Designing a minibinder against arsenate reductase

The target is arsenate reductase (glutaredoxin) from Myxococcia.

Target sequence: MALPTSKDDLLLLHNPKCSKSRATRDLLEERGVDFRIRLYLEDPLDRGELAELAARLGKPAIGFTRTGQAEFAEAGLDPSSPDDAVLAAMAGAPILMERPILVRGDRAAIGRPPENVLQLLDPPLGE

Starting binder sequence: SRRFRRVMRRVMREAYRVLERYEEEYARLKRRAGTPEGRRRFERVVERIFRQLRRIVERHARELREIGIDVERFWERMKIYMPNTLDDAIDD

In silico complex, binder last:
């Protein structure tokens, strides 16, 4: 199981209940961008996919973890926790993953603010 | 260990109290950070929060080292952890 690797296969990790996630989806649609949606709360990323996502984001695991969610503290995690433990907790509790995230090829970006994902549209799709 | 958990819980409780104190100001200034002046004000509140958090880590440094924590690394991770916690707390 792996995230898409083709630069023409854009994937938005989406939570429709999140205003920033909806705004990011709307922004991409407004720009005429072809992309797929993964509802990660219903179709969670596994540990391997989360590790790959961290690499494409260029962030330590805590850098895209919702550390203010109760599930984080309930998992016994703190700033000293190794990335492996954080990724494992995120796999077991998908609510912990920051959203939205757009994935393109070997890159990813968090849509906070939504416009942040637009950096991934250079180069344009199909080029 | 039980001692690790006790020490870590104490340090984190103190850190969370700092976040609670600044939560509303942080949220307000973040919403206004789209202009250069707003961004400067937002950056200043983040700096104030970081100074308070660093003081907590420094006050507990000996105890943290006794439970095996690399204090310098812990501080670098706190600088990622705490803004993420604040951002999540103000998220809708």
């Amino acid at each position: 199981m792996a995230l898409p690797t083709s630069k023409d296969d854009l994937l938005l990790l989406h939570n429709p209940k999140c205003s920033k996630s909806r705004a990011t989806r709307d922004l991409l649609e407004e720009r005429g961008v072809d992309f797929r949606i993964r509802l990660y709360l219903e179709d969670p990323l596994d540990r391997g996919e989360l590790a790959e996502l961290a690499a494409r984001l260029g962030k330590p695991a805590i850098g895209f973890t919702r550390t203010g969610q109760a599930e984080f503290a309930e998992a016994g995690l703190d700033p000293s926790s190794p990335d492996d433990a954080v990724l494992a907790a995120m796999a077991g509790a998908p609510i912990l993953m920051e959203r939205p995230i757009l994935v393109r090829g070997d890159r990813a970006a968090i849509g906070r603010p939504p416009e942040n994902v637009l950096q991934l549209l250079d180069p344009p799709l199909g080029e | 260990s039980r001692r690790f958990r006790r020490v870590m819980r104490r340090v984190m409780r103190e850190a969370y109290r700092v976040l609670e104190r600044y939560e509303e100001e942080y949220a307000r200034l973040k919403r206004r950070a789209g202009t250069p002046e707003g961004r400067r004000r937002f950056e200043r509140v983040v700096e104030r929060i970081f100074r308070q958090l660093r003081r907590i880590v420094e006050r507990h440094a000996r105890e943290l080292r006794e439970i095996g924590i690399d204090v310098e690394r812990f501080w670098e991770r706190m600088k990622i952890y705490m803004p993420n916690t604040l951002d999540d707390a103000i998220d809708d």

All structures and binding effects described here are computed predictions, not measurements.

What does Asp88→Ser do in the binder's third helix?

Prediction: Predicted affinity is higher than for the starting design. Asp88 forms a salt bridge with target Arg66 and hydrogen bonds with Gln69. Serine gives these up and bonds to the backbone of target Gly68, so a small polar group seems to suit this loop too. This mutant becomes the current lead.

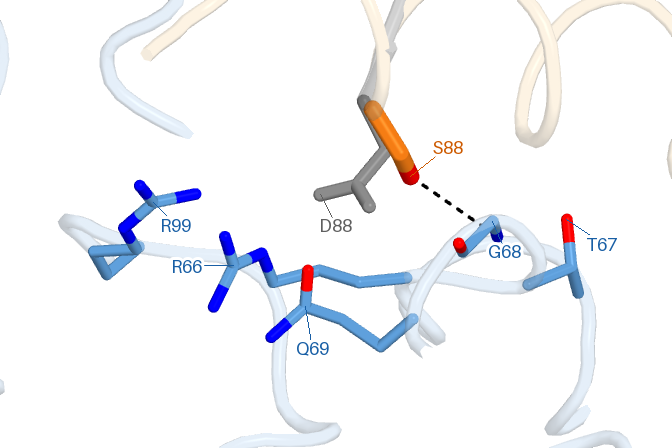
Asp88→Ser beside target Arg66, Gly68 and Gln69, with the old side chain gray, the new one orange and target residues blue. These views use one predicted model apiece and draw its polar contacts as dashes; the text counts only contacts that most of the models share.

What follows from Pro83→Ile + Ser88→Asp in the same helix?

Prediction: The predicted effect is positive, and both swaps enter the current lead. Asp88 regains target Arg66 and Gln69, and binder Asp92 engages target Ser19 more closely. Ile83 is now the only difference from the start, so it accounts for the net gain. Neither it nor proline steadily touches the target; removing proline probably steadies the helix.

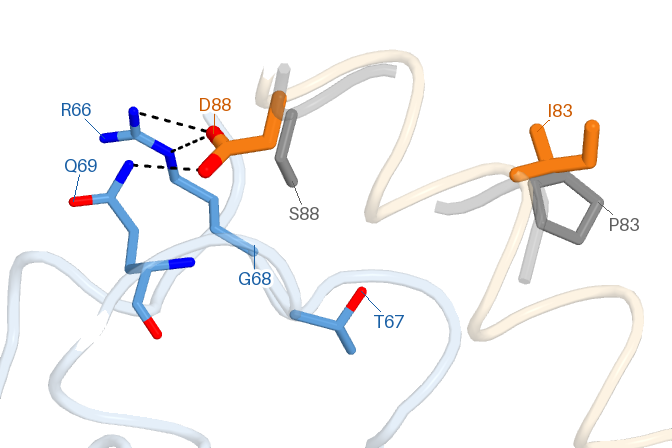
Pro83→Ile + Ser88→Asp, with target Arg66, Thr67, Gly68 and Gln69.

Does Tyr16→Glu, in the binder's first helix, make a difference?

Prediction: Predicted affinity is essentially unchanged. Neither side chain has a lasting contact with the target, and although binder Tyr81 loses touch with target Asp78, that appears to matter little. The current lead keeps Tyr16.

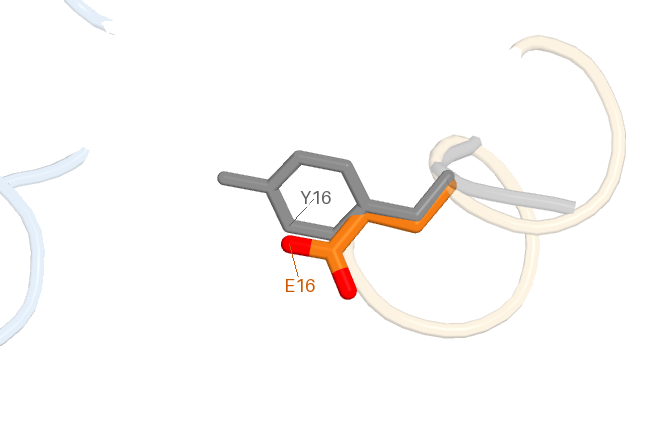
Tyr16→Glu, with no target residue near enough to be drawn.

How does the binder respond to Ile69→His in a loop + Tyr81→Asn in the third helix?

Prediction: Predicted affinity is far lower, and the mutant cannot be placed reliably on the target. Ile69 only grazes target Ser80, whereas Tyr81 nestles among target Ile62, Thr67, Phe72, Asp78 and Pro79. Small, polar asparagine probably fills that largely nonpolar pocket poorly, though histidine may contribute to the loss.

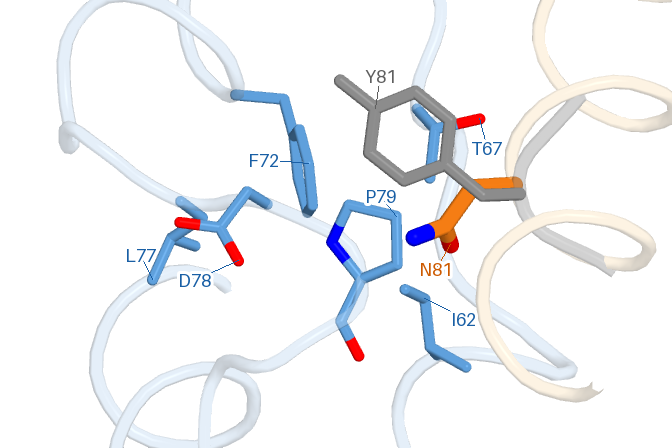
Tyr81→Asn laid onto the earlier design's pose, among target Ile62, Thr67, Phe72 and Pro79.

What about Arg77→Pro in the third helix + Asp91→Val in the binder's tail?

Prediction: The predicted effect is strongly negative, with no dependable binding arrangement. In the current lead, Arg77 pairs with target Asp83, and Asp91 with target Arg99 and Arg112. Both charges disappear, and proline may also distort the helix, but these causes cannot be separated.

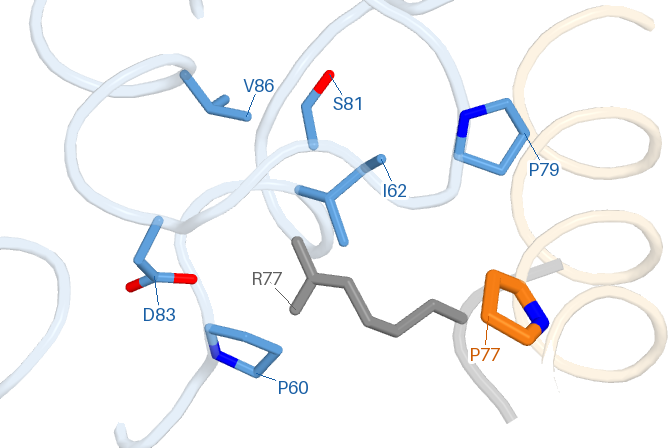
Arg77→Pro near target Ile62, Pro79, Ser81 and Asp83.

How does Tyr81→Phe + Asp91→Leu fare?

Prediction: Predicted affinity is much lower. Phenylalanine keeps tyrosine's contacts except that with target Ile62. Leucine rests against target Arg112 but cannot form aspartate's salt bridges to it and Arg99. Losing that charge pairing is a plausible cause, although the ring change may share the blame.

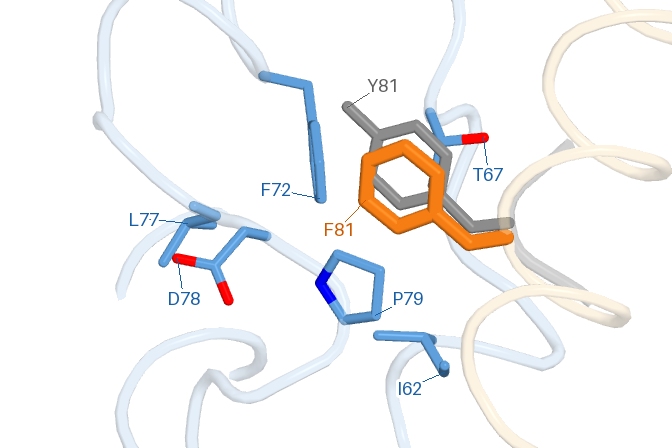
Tyr81→Phe among target Ile62, Thr67, Phe72 and Pro79.

What happens with Met8→Ile in the first helix + Tyr81→Leu in the third?

Prediction: This mutant has higher predicted affinity and becomes the current lead. Ile8 touches target Asp78 as methionine does. Leu81 gives up target Ile62 but keeps the rest of the pocket and the backbone hydrogen bond to Thr67. Binder Met12, Ile69 and Asn84 gain packing against target Asp78, Ser80 and Thr67, respectively. The smaller leucine may let the binder settle closer, but neither swap is tested alone.

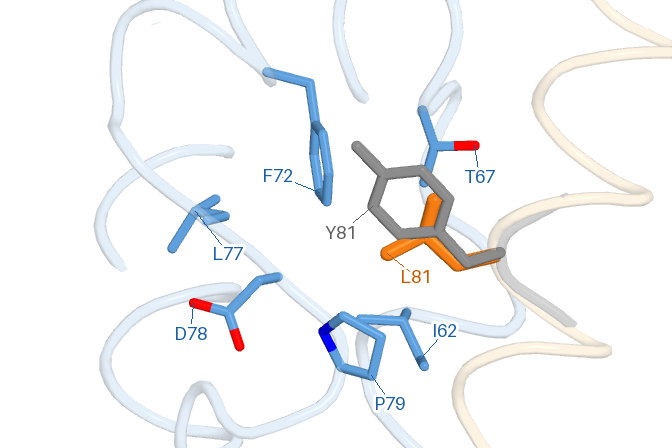
Tyr81→Leu beside target Thr67, Phe72, Asp78 and Pro79.

What is the effect of Arg77→Tyr alone?

Prediction: Predicted affinity is far lower, and no reliable complex emerges. Arginine lies along target Ile62 and Pro79, bonds to the backbone of Pro79 and Ser81, and pairs with Asp83. A broad, rigid ring may not fit where this flexible chain does.

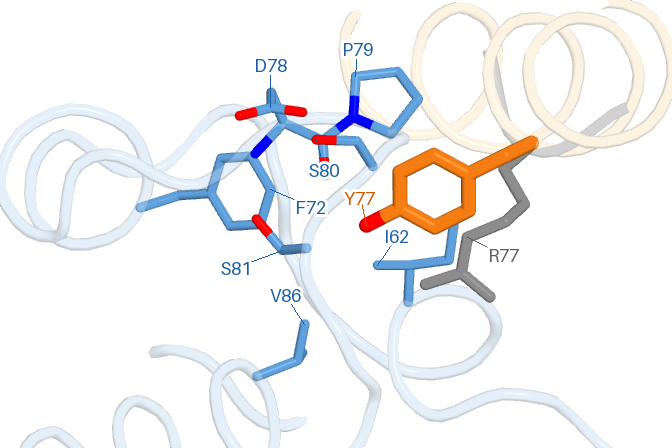
Arg77→Tyr laid onto the earlier design's pose, near target Ile62, Pro79 and Ser81.

Where does Leu81→Tyr + Thr85→Ile, one helical turn apart, take the design?

Prediction: The predicted effect is large and negative. Tyrosine meets the same target residues as leucine, while isoleucine lacks the hydroxyl with which Thr85 bonds to target Thr67. Binder Met12, Asn84 and Asp88 also lose some packing, suggesting that the bulkier pair disturbs how the binder sits.

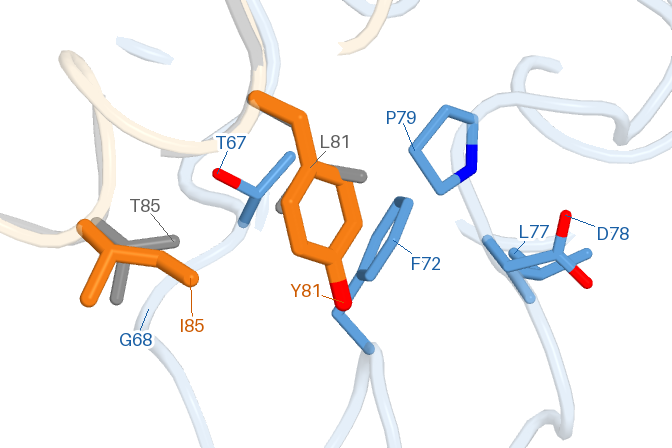
Leu81→Tyr + Thr85→Ile, with target Thr67, Gly68, Phe72 and Pro79.

What comes of Met12→Ala in the first helix?

Prediction: Predicted affinity is lower. Methionine reaches target Asp78 and Pro79, whereas alanine makes no persistent contact. The first helix seems to need a long side chain here to reach that target loop.

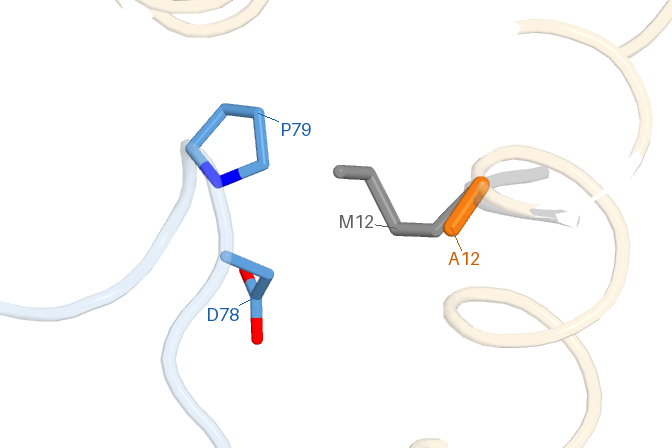
Met12→Ala opposite target Asp78 and Pro79.

How does Leu81→Phe compare with the current lead?

Prediction: The predicted effect is negative. Both residues touch target Thr67, Phe72, Asp78 and Pro79 and make the same backbone hydrogen bond, so the contacts do not explain the difference. Leucine's shape may simply fit better than a flat ring.

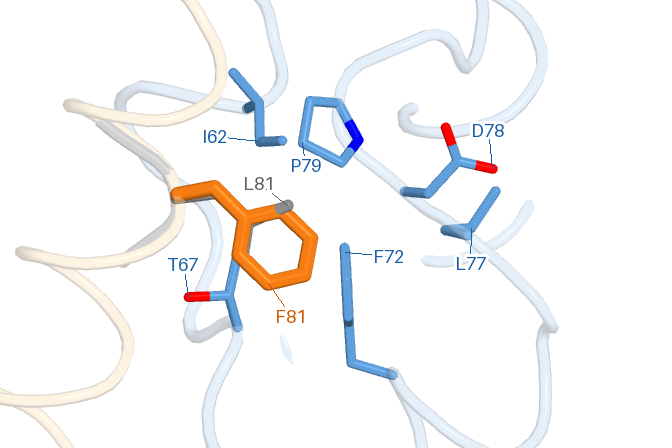
Leu81→Phe among target Thr67, Phe72, Asp78 and Pro79.

What does the third helix make of Phe74→Met + Thr85→Trp?

Prediction: Much lower predicted affinity results, and the binder's placement becomes uncertain. In the current lead, Phe74 covers target Pro79 and Ser80, and Thr85 sits against target Thr67 and Gly68. Tryptophan may be too large for that spot, and losing the ring at position 74 could add to the cost.

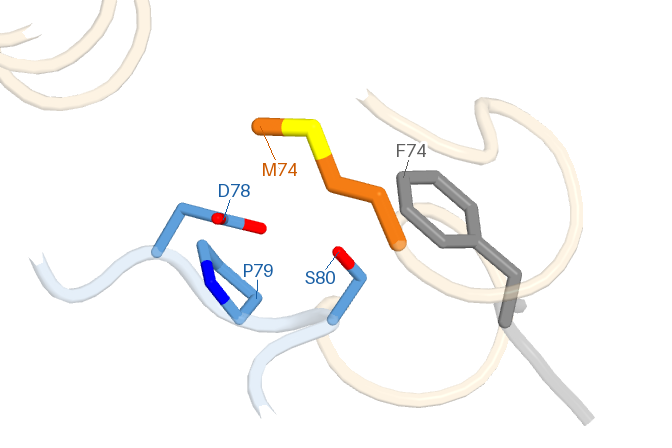
Phe74→Met beside target Asp78, Pro79 and Ser80.

Does Arg77→Asn change the picture?

Prediction: The predicted effect is about neutral, and the current lead retains arginine. Asparagine still touches target Pro79 and bonds to its backbone, but loses Ile62, Ser81 and the Asp83 salt bridge. That bridge therefore looks dispensable, and tyrosine's earlier penalty more likely reflects shape than lost charge.

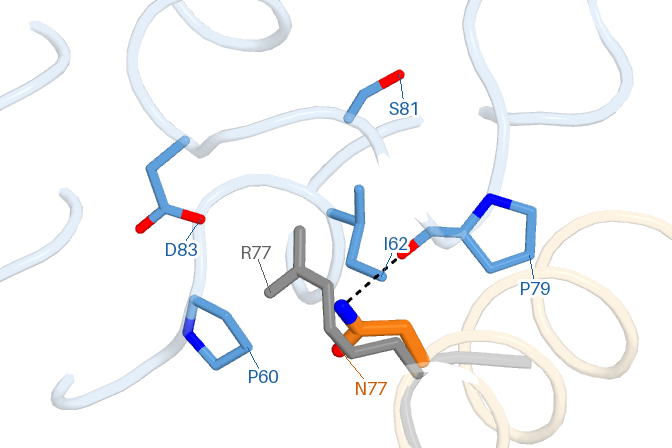
Arg77→Asn near target Ile62, Pro79, Ser81 and Asp83.

What if the third helix carries Phe74→Met + Ile80→Phe?

Prediction: Predicted affinity is far lower. Met74 keeps target Pro79 but loses Ser80, and Phe80 lies against target Pro60 and Gly63 instead of Ile62. Binder Leu81 and Asp91 gain some packing while Ile69, Thr85 and Asp88 lose some. The fit seems altered across the interface, with neither swap singled out.

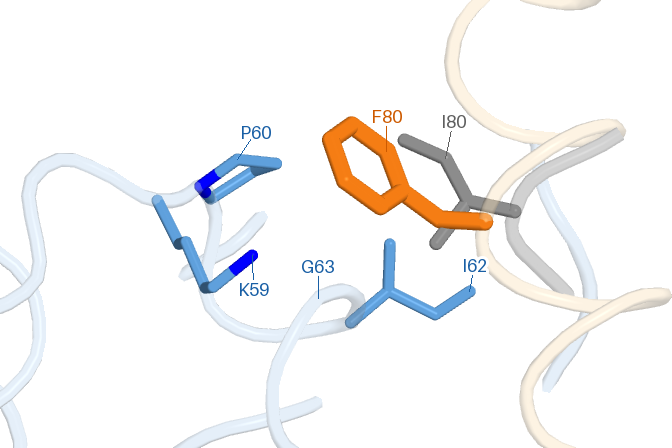
Ile80→Phe beside target Pro60, Ile62 and Gly63.

How does Ile8→Arg + Thr85→Ala turn out?

Prediction: The predicted effect is negative. Arg8 adds a salt bridge to target Asp78 and hydrogen bonds to Ser80 and the Gly76 backbone. Ala85 keeps its backbone bond to target Thr67 but loses the side-chain bond and the contact with Gly68. Those losses may outweigh the new polar contacts, or arginine may itself be a poor trade.

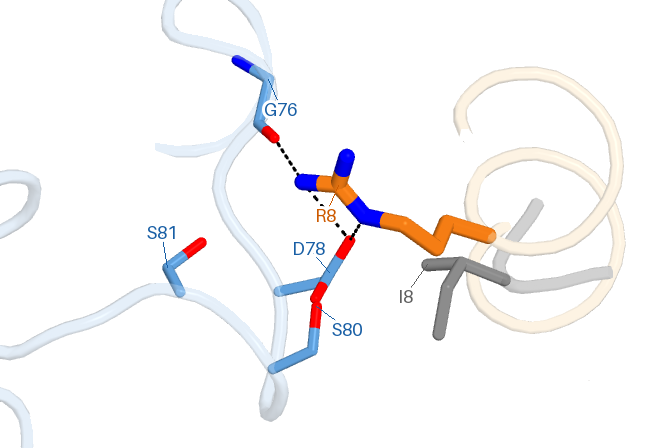
Ile8→Arg with target Gly76, Asp78 and Ser80.

What results from Phe74→Ile + Asp88→Asn?

Prediction: Predicted affinity is much lower, and the binder shifts on the target. Ile74 retains only target Pro79, Asn88 leaves the target's Arg66 to Gln69 stretch for Arg112, and binder Phe4 moves against target Gly76, Leu77 and Asp78. Since serine is tolerated at position 88 in an earlier design, lost charge alone is an unconvincing explanation; the missing ring may matter.

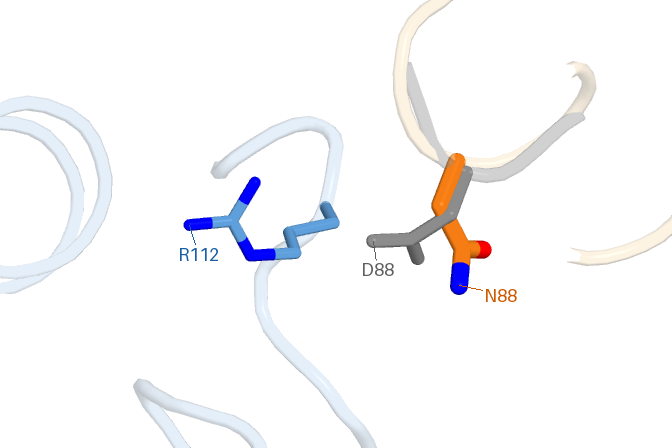
Asp88→Asn near target Arg112, with the old binder laid onto the new pose.

And what of Ile69→His + Ile80→Leu?

Prediction: This pair has lower predicted affinity. His69 still touches target Ser80, and Leu80 still touches target Ile62, which gains contact with binder Leu81 and loses it with Arg77. These modest rearrangements offer no clear explanation.

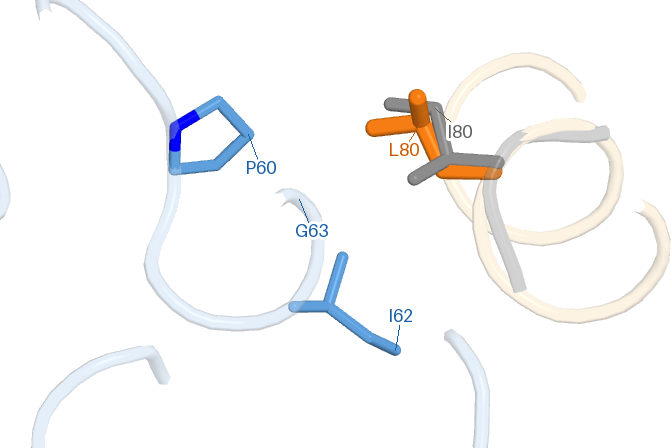
Ile80→Leu beside target Pro60, Ile62 and Gly63.

What does Arg77→Asn + Asn84→Ile do in the third helix?

Prediction: The predicted effect is strongly negative, leaving no trustworthy model of the complex. Because Arg77→Asn alone is about neutral, suspicion falls on Asn84→Ile, by itself or in combination. Asn84 hydrogen bonds to the backbone of target Ile62 and Thr65, which isoleucine's side chain cannot do.

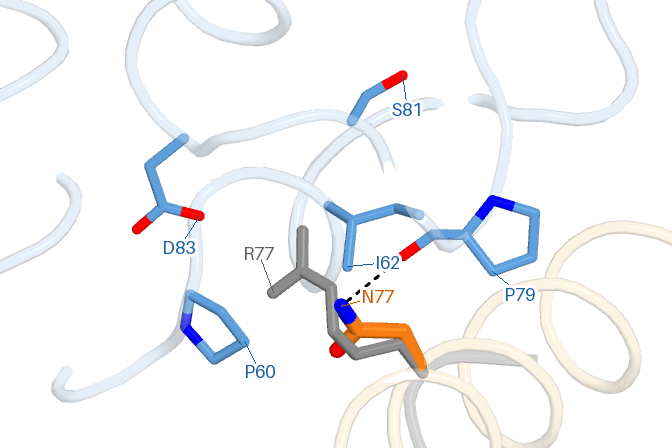
Arg77→Asn with target Pro60, Ile62, Pro79 and Asp83.

How does the binder take Met12→Arg + Leu81→Ile?

Prediction: Predicted affinity is lower. Arg12 trades methionine's packing against target Asp78 and Pro79 for a hydrogen bond to the Leu77 backbone. Ile81 gains target Ile62 but loses Asp78. Both swaps reduce coverage of the same target loop, and either could be responsible.

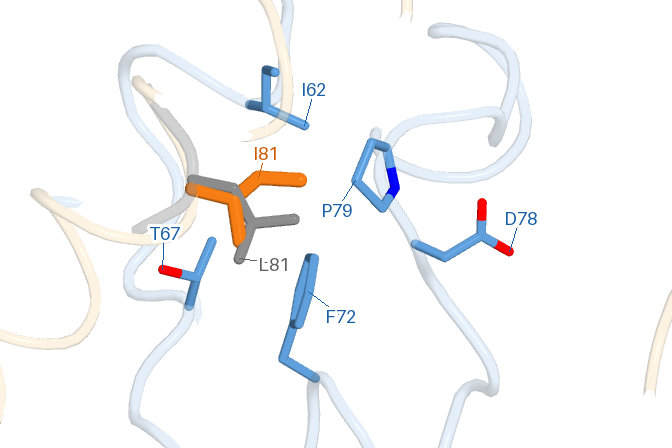
Leu81→Ile among target Ile62, Thr67, Phe72 and Pro79.

The best design overall is the current lead, which differs from the start by Met8→Ile + Tyr81→Leu + Pro83→Ile. Its predicted affinity is far higher than the starting binder's, and its interface is modelled with confidence.

Final binder sequence: SRRFRRVIRRVMREAYRVLERYEEEYARLKRRAGTPEGRRRFERVVERIFRQLRRIVERHARELREIGIDVERFWERMKILMINTLDDAIDD

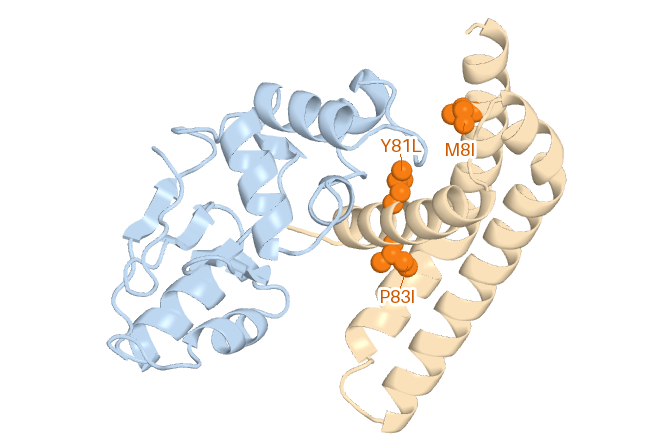
The final complex, with the target pale blue, the binder pale orange and the side chains that differ from the start as orange spheres.

The predictions favor a binder whose third helix lies along the target loops around Thr67 and Pro79. At its center, binder position 81 does best with leucine, facing target Thr67, Phe72, Asp78 and Pro79. Nonpolar support comes from binder Ile8, Met12 and Phe74 along target Asp78 to Ser80, and from binder Ile80 against target Ile62. Of these four, only Met12 is tested alone, and its reach appears valuable.

The favored polar residues on the binder are Asn84, bonding to the target backbone, and Thr85, bonding to target Thr67, with Asp91 facing target Arg99 and Arg112. The evidence for each comes from paired swaps. Binder position 77 accepts arginine or asparagine, both of which bond to the backbone of target Pro79, and position 88 can work with aspartate or serine.

The predictions argue against proline within the third helix, aromatic rings at binder positions 77 and 81, and a short side chain at 12. They also disfavor the mutants that remove the ring at 74 or put nonpolar residues at 84, 85 or 91. Close packing and well-placed hydrogen bonds on an intact helix appear to count for more here than simply adding a salt bridge.